# Antibody substitutions against trigger factor

The target is the FKBP-type PPIase domain of trigger factor from *Prochlorococcus marinus*.

Target sequence: GDIAVVSFSGTYDDDGSAIEGGSSESMDVDLEDGQMIPGFVEGIIGMSLGSEKTVDCHFPDDYSKEDARGRKASFVINLKELKTRELP

Starting antibody Fv, with heavy (HC) and light (LC) chains each numbered sequentially: VH: EVQLVQSGAEVKKPGASVKVSCKASGYTFTKYIMHWVRQAPGQGLEWIGGILPENGDTFYRRKFQGRVTMTADTSTSTVYMELSSLRSEDTAVYYCARVLYWYRNTIAYWGQGTLVTVSS VL: DVQVTQSPSSLSASVGDRVTITCRSSQSLEYMFGINLLSWYLHKPGKAPQLLIYEASNRASGVPDRFSGSGSGTDFTLTISSLQPEDFATYYCQQSRKRPLTFGQGTKVEIK

Predicted starting complex, target first:
Amino acid sequence: GDIAVVSFSGTYDDDGSAIEGGSSESMDVDLEDGQMIPGFVEGIIGMSLGSEKTVDCHFPDDYSKEDARGRKASFVINLKELKTRELP
Amino acid sequence: EVQLVQSGAEVKKPGASVKVSCKASGYTFTKYIMHWVRQAPGQGLEWIGGILPENGDTFYRRKFQGRVTMTADTSTSTVYMELSSLRSEDTAVYYCARVLYWYRNTIAYWGQGTLVTVSS
Amino acid sequence: DVQVTQSPSSLSASVGDRVTITCRSSQSLEYMFGINLLSWYLHKPGKAPQLLIYEASNRASGVPDRFSGSGSGTDFTLTISSLQPEDFATYYCQQSRKRPLTFGQGTKVEIK
Repeated sequence: GDIAVVSFSGTYDDDGSAIEGGSSESMDVDLEDGQMIPGFVEGIIGMSLGSEKTVDCHFPDDYSKEDARGRKASFVINLKELKTRELP
Repeated sequence: EVQLVQSGAEVKKPGASVKVSCKASGYTFTKYIMHWVRQAPGQGLEWIGGILPENGDTFYRRKFQGRVTMTADTSTSTVYMELSSLRSEDTAVYYCARVLYWYRNTIAYWGQGTLVTVSS
Repeated sequence: DVQVTQSPSSLSASVGDRVTITCRSSQSLEYMFGINLLSWYLHKPGKAPQLLIYEASNRASGVPDRFSGSGSGTDFTLTISSLQPEDFATYYCQQSRKRPLTFGQGTKVEIK
């Protein structure tokens, strides 16, 4: 269970608008707990530390934020750290 | 309709193990994480861990690591939680609980609970 | 670990009262898209917990509109606008932003 520390910013593909709450200078993302939209974690897999990538994502049709439902998004992601989950 | 039906109450002696089952129906069993939460008498709710039935991946709270094992049987849509080396402090009602959305850990649907009593 | 602490631990109230319960988190519960990963549950003896509010402010299906949630970051509030006889219970907040998932210690709402 690895944790990625990323910065990111996102826009909707259909109108280019910034996604409300769709950016962060630093966020811990658990790569295995499934709490991200389709595409986001998949895009991080294989990134080099310190690299930047534009990742295509898709909000589920039943997403809890109504204005995002079913929309496609592009996220510019910077991979700042990789942490290994500490287990005994 | 989502339904989670747990096995019946158990009485155990210290040092024994208990295995609680949780049979799920009304949804695509493999898609959603199943969590386990307990409540000891006079105490609040305590998260134990969870399992994704699709691939059997488990994640446990550190204090239970080494004593708890969660498994899923996709042919019967049943999740099991086994807790070993039981102590009196493990006396509690144990709940299986399914997430609301497959992309979140928000717990929404709860089984009826299984009382496990550990006494000498 | 992320700790969540409720206030008050208990309160006495009458039917019709407005009840406010607070939950404070040791770390921000804000996740992507402005979503705060904080839930509220109602729990009565002998019954399973019932989800009331998820993502800080969304009412779960079938939950009466007298229940509302608010807050962001580290400070959250559950409000019951007009307490009903069936609302006497223990209430828990719970964060799901980071593992382990953690619950507040509970707030017991008792009839006066």

The structures and binding effects described here, however plausible, are computed predictions and have not been measured.

## Around the target's E32–Q35 loop and D62

Candidate 1: what does L to N at LC position 37 do to the starting design, our first baseline?

Prediction: It is harmless, and the baseline stays. Either side chain only grazes target Q35, which may explain why polarity matters little here.

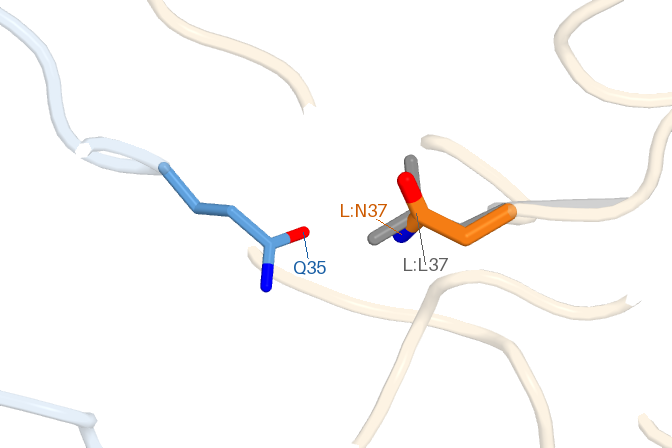
L to N at LC position 37 beside target Q35, with the old side chain gray, the new one orange and target residues blue. Dashes in these pictures mark polar contacts in a single prediction; only those that persist from model to model count as bonds in the text.

Candidate 2: how does I to R at HC position 33 fare?

Prediction: The substitution is helpful and enters the baseline. Isoleucine has no lasting contact with the target, whereas arginine brushes target D33 and G34. With so little direct contact, attraction to the acidic target residues E32 and D33 is a plausible cause.

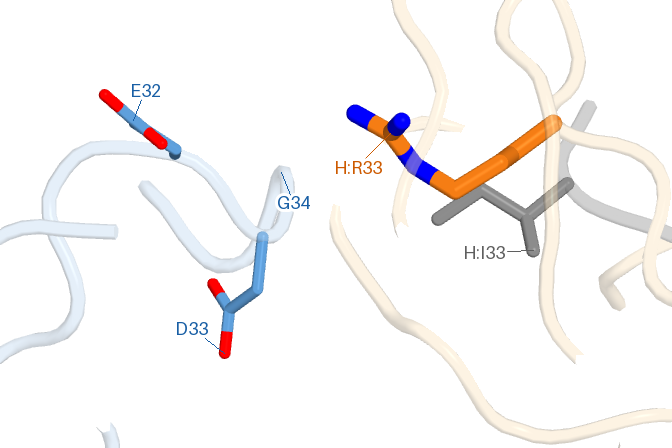
I to R at HC position 33, with target E32, D33 and G34.

Candidate 3: what follows from Y to R at HC position 101?

Prediction: The effect is neutral, so tyrosine stays. Its ring rests against target D62, while arginine forms a salt bridge with that residue and a hydrogen bond to its backbone. The cost of stripping water from the charges may offset these bonds.

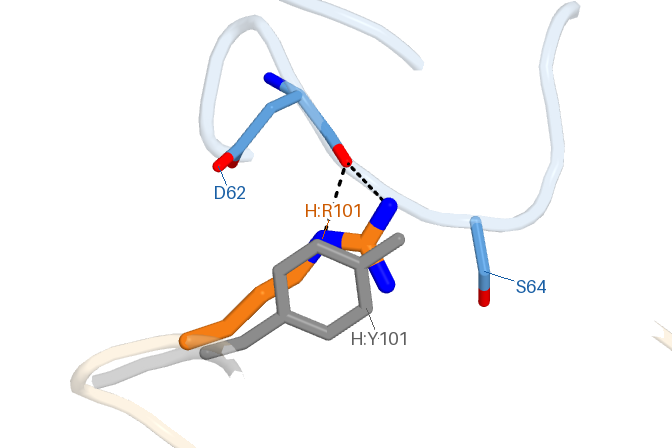
Y to R at HC position 101, with target D62 and S64.

## Along the target's acidic D28–D33 stretch

Candidate 4: does R to L at LC position 97 change anything?

Prediction: It is harmful and is dropped. Arginine donates a hydrogen bond to the backbone of target D28. Leucine loses that bond, although its own backbone bonds to target Q35. Removing a positive charge beside an acidic stretch may be the cost.

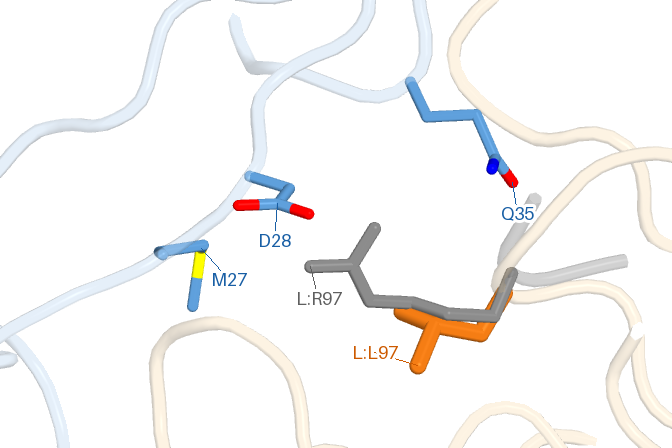
R to L at LC position 97, with target M27, D28 and Q35.

Candidate 5: what about R to G at LC position 99?

Prediction: This one is harmless but is not kept. Arginine's salt bridge with target D30 and contact with target D33 give way to hydrogen bonds from the glycine backbone to target D30 and R85. These may compensate, along with closer contact between HC R33 and target G34.

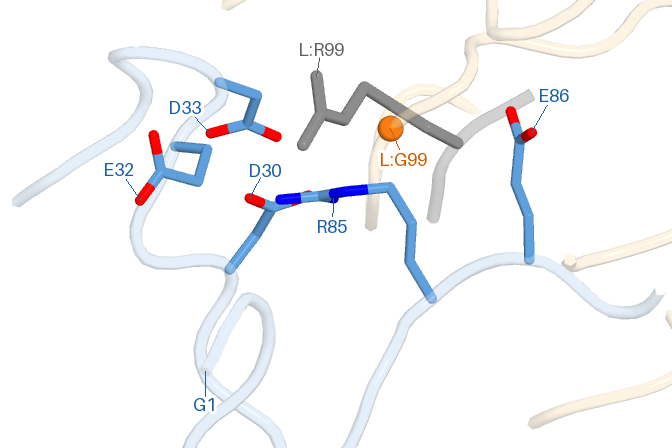
R to G at LC position 99, with target residues including D30, D33 and R85.

Candidate 6: how does R to L at HC position 33 compare with the baseline?

Prediction: Leucine is harmful, so arginine remains. Light contact with target D33 persists, but that with target G34 goes. Leucine is uncharged, like the original isoleucine, which supports a preference for positive charge here.

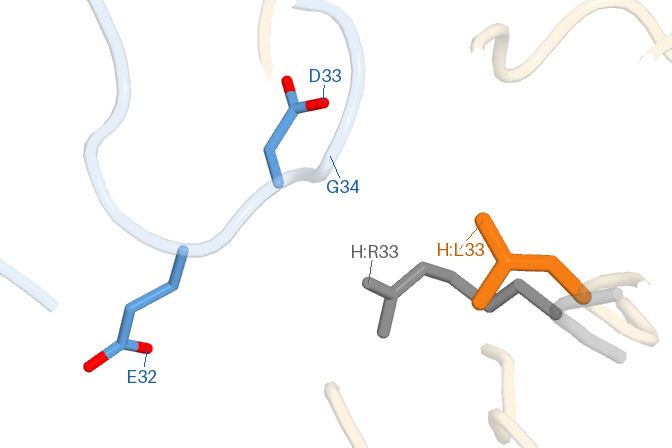
R to L at HC position 33, with target E32, D33 and G34.

Candidate 7: what happens with R to K at LC position 97?

Prediction: The swap is harmless, and the baseline is unchanged. Like leucine, lysine loses the bond to the target D28 backbone and uses its own backbone to bond to target Q35. Since only leucine is penalized, charge probably matters more than that particular hydrogen bond.

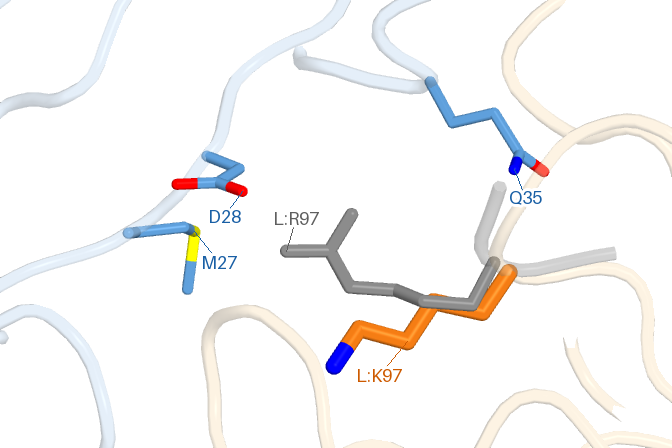
R to K at LC position 97, with target M27, D28 and Q35.

## The target's hydrophobic patch and Q35

Candidate 8: what is the effect of M to V at LC position 32?

Prediction: Valine is harmless, though not adopted. Methionine lies against target F8, M27 and F40, and valine against target F8, M27 and M36. The patch appears to accept either hydrophobic shape.

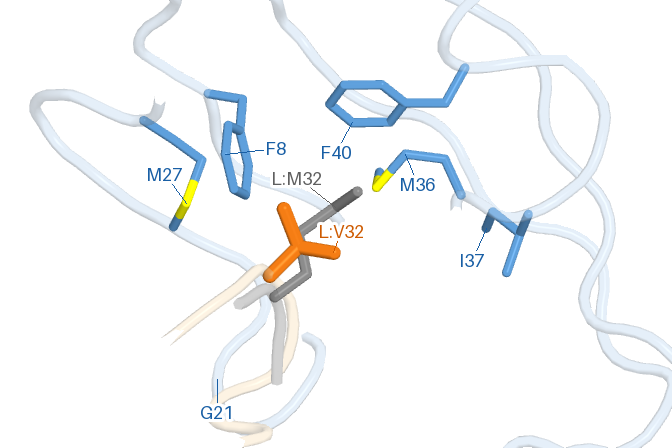
M to V at LC position 32, with target residues including F8, M27, M36 and F40.

Candidate 9: how does Y to R at LC position 31 turn out?

Prediction: It is harmful, and tyrosine is retained. Tyrosine lies against target M27 and Q35 and bonds to the latter's backbone. Arginine bonds to the backbones of target G34 and Q35 and touches target M36, but neighboring LC M32 loses contact with target M27 and F40. Polar bonds seem a poor replacement for the packing around the ring.

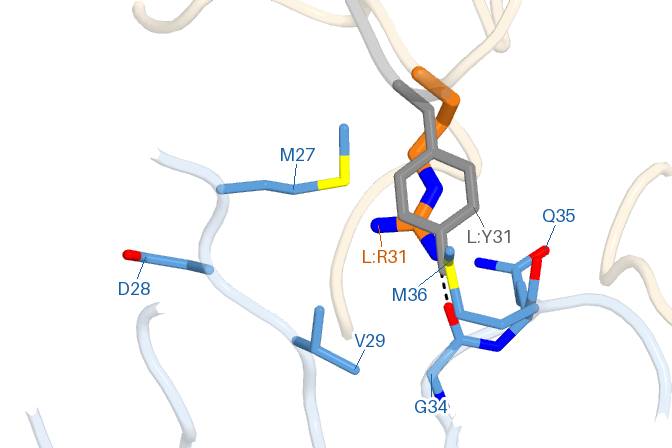
Y to R at LC position 31, with target residues including M27, G34, Q35 and M36.

Candidate 10: and Y to N at LC position 31?

Prediction: Asparagine is severely harmful and is discarded. The complex cannot be modelled reliably, so there are no new contacts to interpret. One inference, consistent with the arginine result, is that this site needs tyrosine's broad ring against target M27 and Q35.

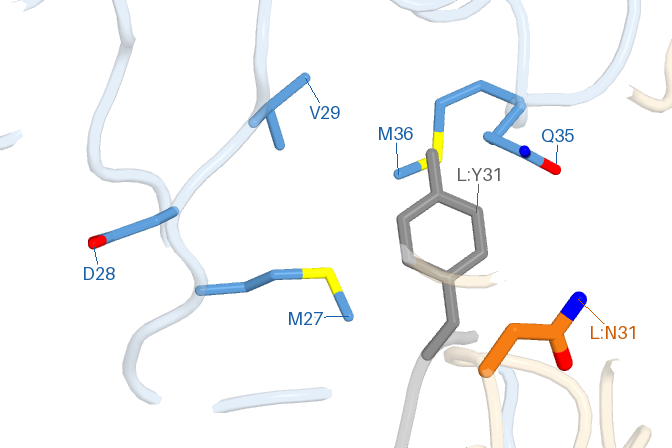
Y to N at LC position 31, with target residues including M27, Q35 and M36.

Candidate 11: what comes of S to P at LC position 96?

Prediction: The substitution is harmful, so serine stays. Both residues hydrogen-bond to target Q35 through their backbones, and the contacts do not explain the penalty. Proline's rigid ring may strain the CDR-L3 loop.

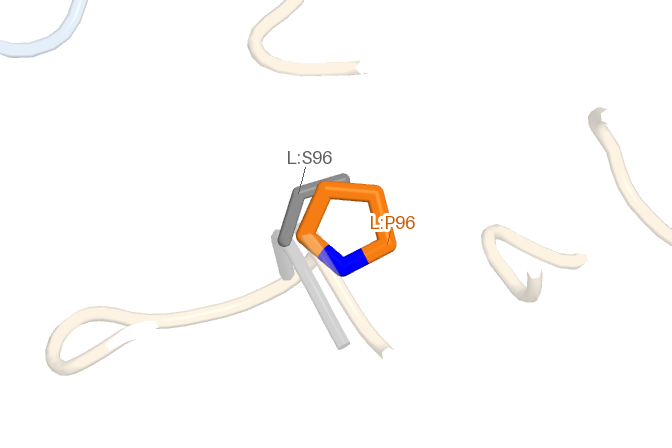
S to P at LC position 96, with no target residue near enough to be drawn.

## The target's loops at S64 and G21

Candidate 12: does E to L at LC position 55 make a difference?

Prediction: It is harmless and leaves the baseline as it is. Glutamate's hydrogen bond to target S64 becomes a glancing contact with leucine. HC R104 gains a bond to the same serine, perhaps covering the loss.

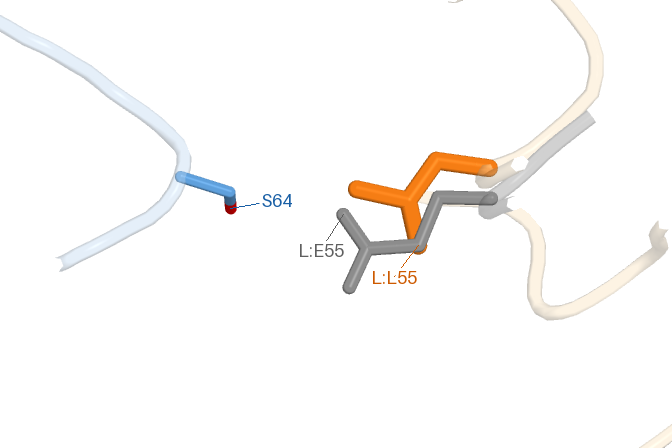
E to L at LC position 55, with target S64.

Candidate 13: what does G to N at LC position 34 do?

Prediction: Asparagine is helpful and is carried forward. Glycine skims target G21, and asparagine also reaches target E20, though only lightly. Elsewhere, HC R33 settles against target G34. A polar side chain may suit this loop, but such small changes do not clearly explain the gain.

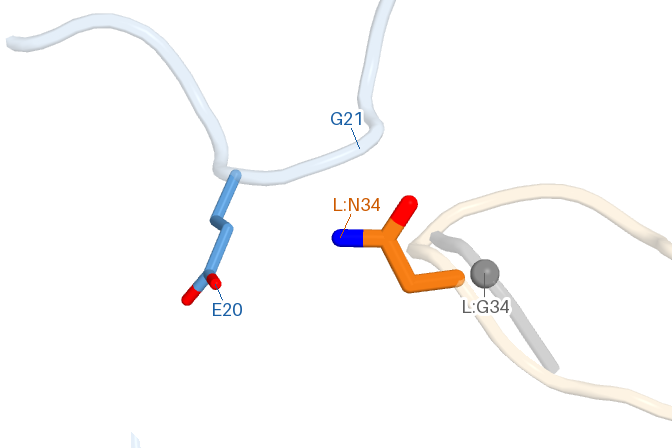
G to N at LC position 34, with target E20 and G21.

## Where the HC loops meet the target

Candidate 14: how does N to S at HC position 105 fare?

Prediction: Serine is harmless but is not taken up. It keeps asparagine's packing against target Q35 and the bond from its own backbone to that residue, while losing a bond to the target D33 backbone. That lost bond appears dispensable.

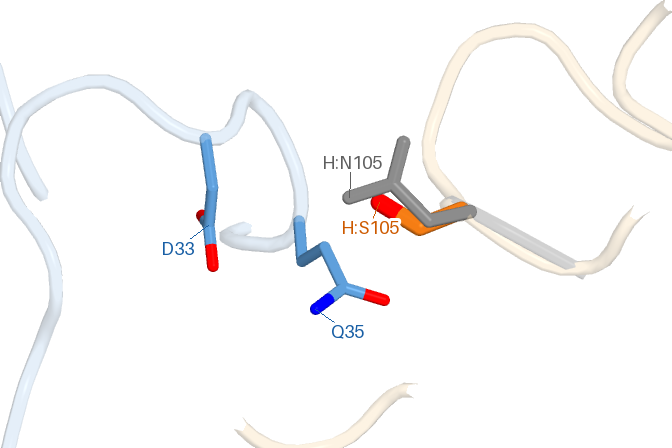
N to S at HC position 105, with target D33 and Q35.

Candidate 15: what about Y to L at HC position 101?

Prediction: The outcome is neutral, and tyrosine remains. In this baseline the ring leans on target S64, whereas leucine only brushes target D62 and S64. With arginine also tolerated, this position seems undemanding.

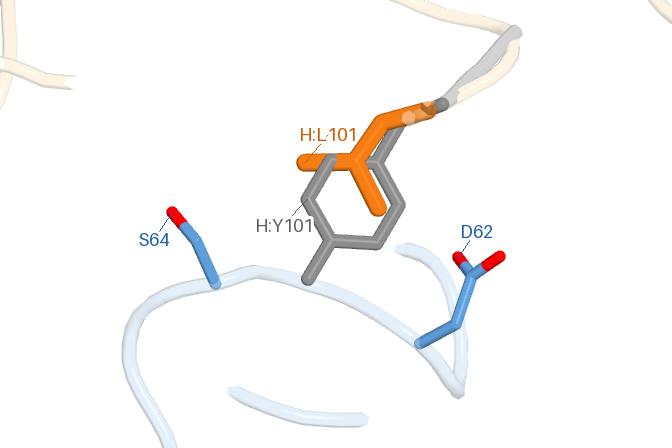
Y to L at HC position 101, with target D62 and S64.

Candidate 16: what follows from R to Y at HC position 33?

Prediction: Tyrosine is harmful, and the baseline keeps arginine. Close contact with target G34 is replaced by faint contact with target E32 and D33. Isoleucine, leucine and tyrosine all trail arginine, suggesting that bulk cannot stand in for a long, positively charged side chain.

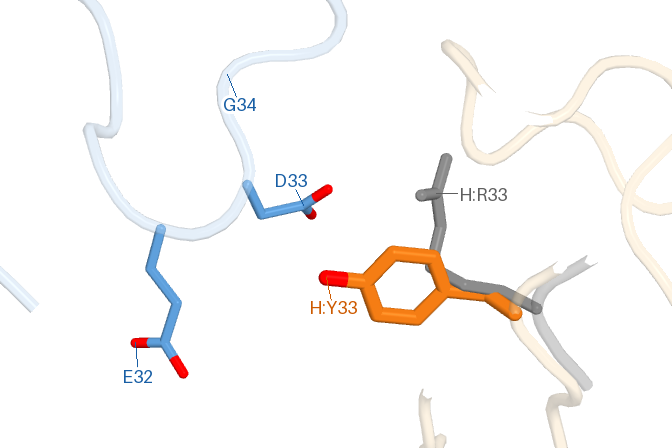
R to Y at HC position 33, with target E32, D33 and G34.

Candidate 17: what happens with R to S at HC position 104?

Prediction: It is helpful and joins the baseline. Arginine's hydrogen bond to target Y63 disappears, and serine only grazes target G34 and Q35. Meanwhile the backbone of LC F33 gains a bond to target K65. The smaller residue may let nearby loops settle, although its own contacts do not explain the benefit.

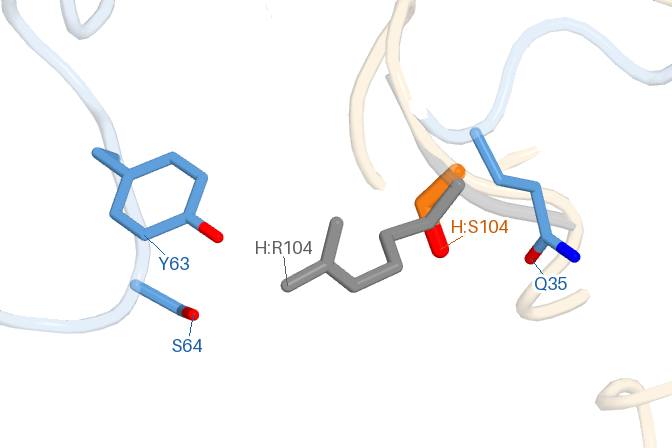
R to S at HC position 104, with target Q35, Y63 and S64.

## The whole interface

The best design is candidate 17, which combines I to R at HC position 33, G to N at LC position 34 and R to S at HC position 104. It is predicted to be far better than the start, and its interface is modelled with confidence.

Final sequence: VH: EVQLVQSGAEVKKPGASVKVSCKASGYTFTKYRMHWVRQAPGQGLEWIGGILPENGDTFYRRKFQGRVTMTADTSTSTVYMELSSLRSEDTAVYYCARVLYWYSNTIAYWGQGTLVTVSS VL: DVQVTQSPSSLSASVGDRVTITCRSSQSLEYMFNINLLSWYLHKPGKAPQLLIYEASNRASGVPDRFSGSGSGTDFTLTISSLQPEDFATYYCQQSRKRPLTFGQGTKVEIK

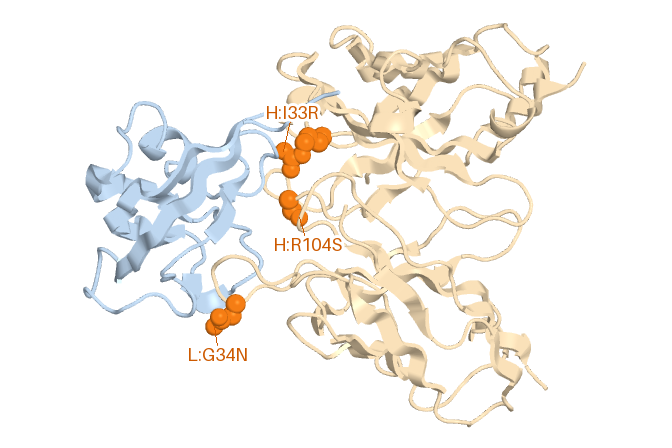
The final complex, with the target pale blue, the binder pale orange and side chains that differ from the start as orange spheres.

The predictions favor a hydrophobic CDR-L1 core. LC position 31 does best with tyrosine against target M27, Q35 and M36, and LC position 32 accepts methionine or valine against target F8 and its neighbors. LC F33 contacts target F59, Y63 and F75, while HC W102 and Y103 cover target P38, P60 and Y63. These three binder aromatics are never varied, so their importance is inferred from contacts alone.

Around that core, the predictions favor positive charge facing the target's acidic D28–D33 stretch: arginine at HC position 33, and arginine or lysine at LC position 97. They also prefer asparagine to glycine at LC position 34, and serine to arginine at HC position 104. LC positions 37, 55 and 99 and HC positions 101 and 105 tolerate the substitutions tried, even when a salt bridge comes or goes.

The choices to avoid, on these predictions, are arginine and especially asparagine at LC position 31, proline at LC position 96, and uncharged hydrophobic side chains at HC position 33 or LC position 97.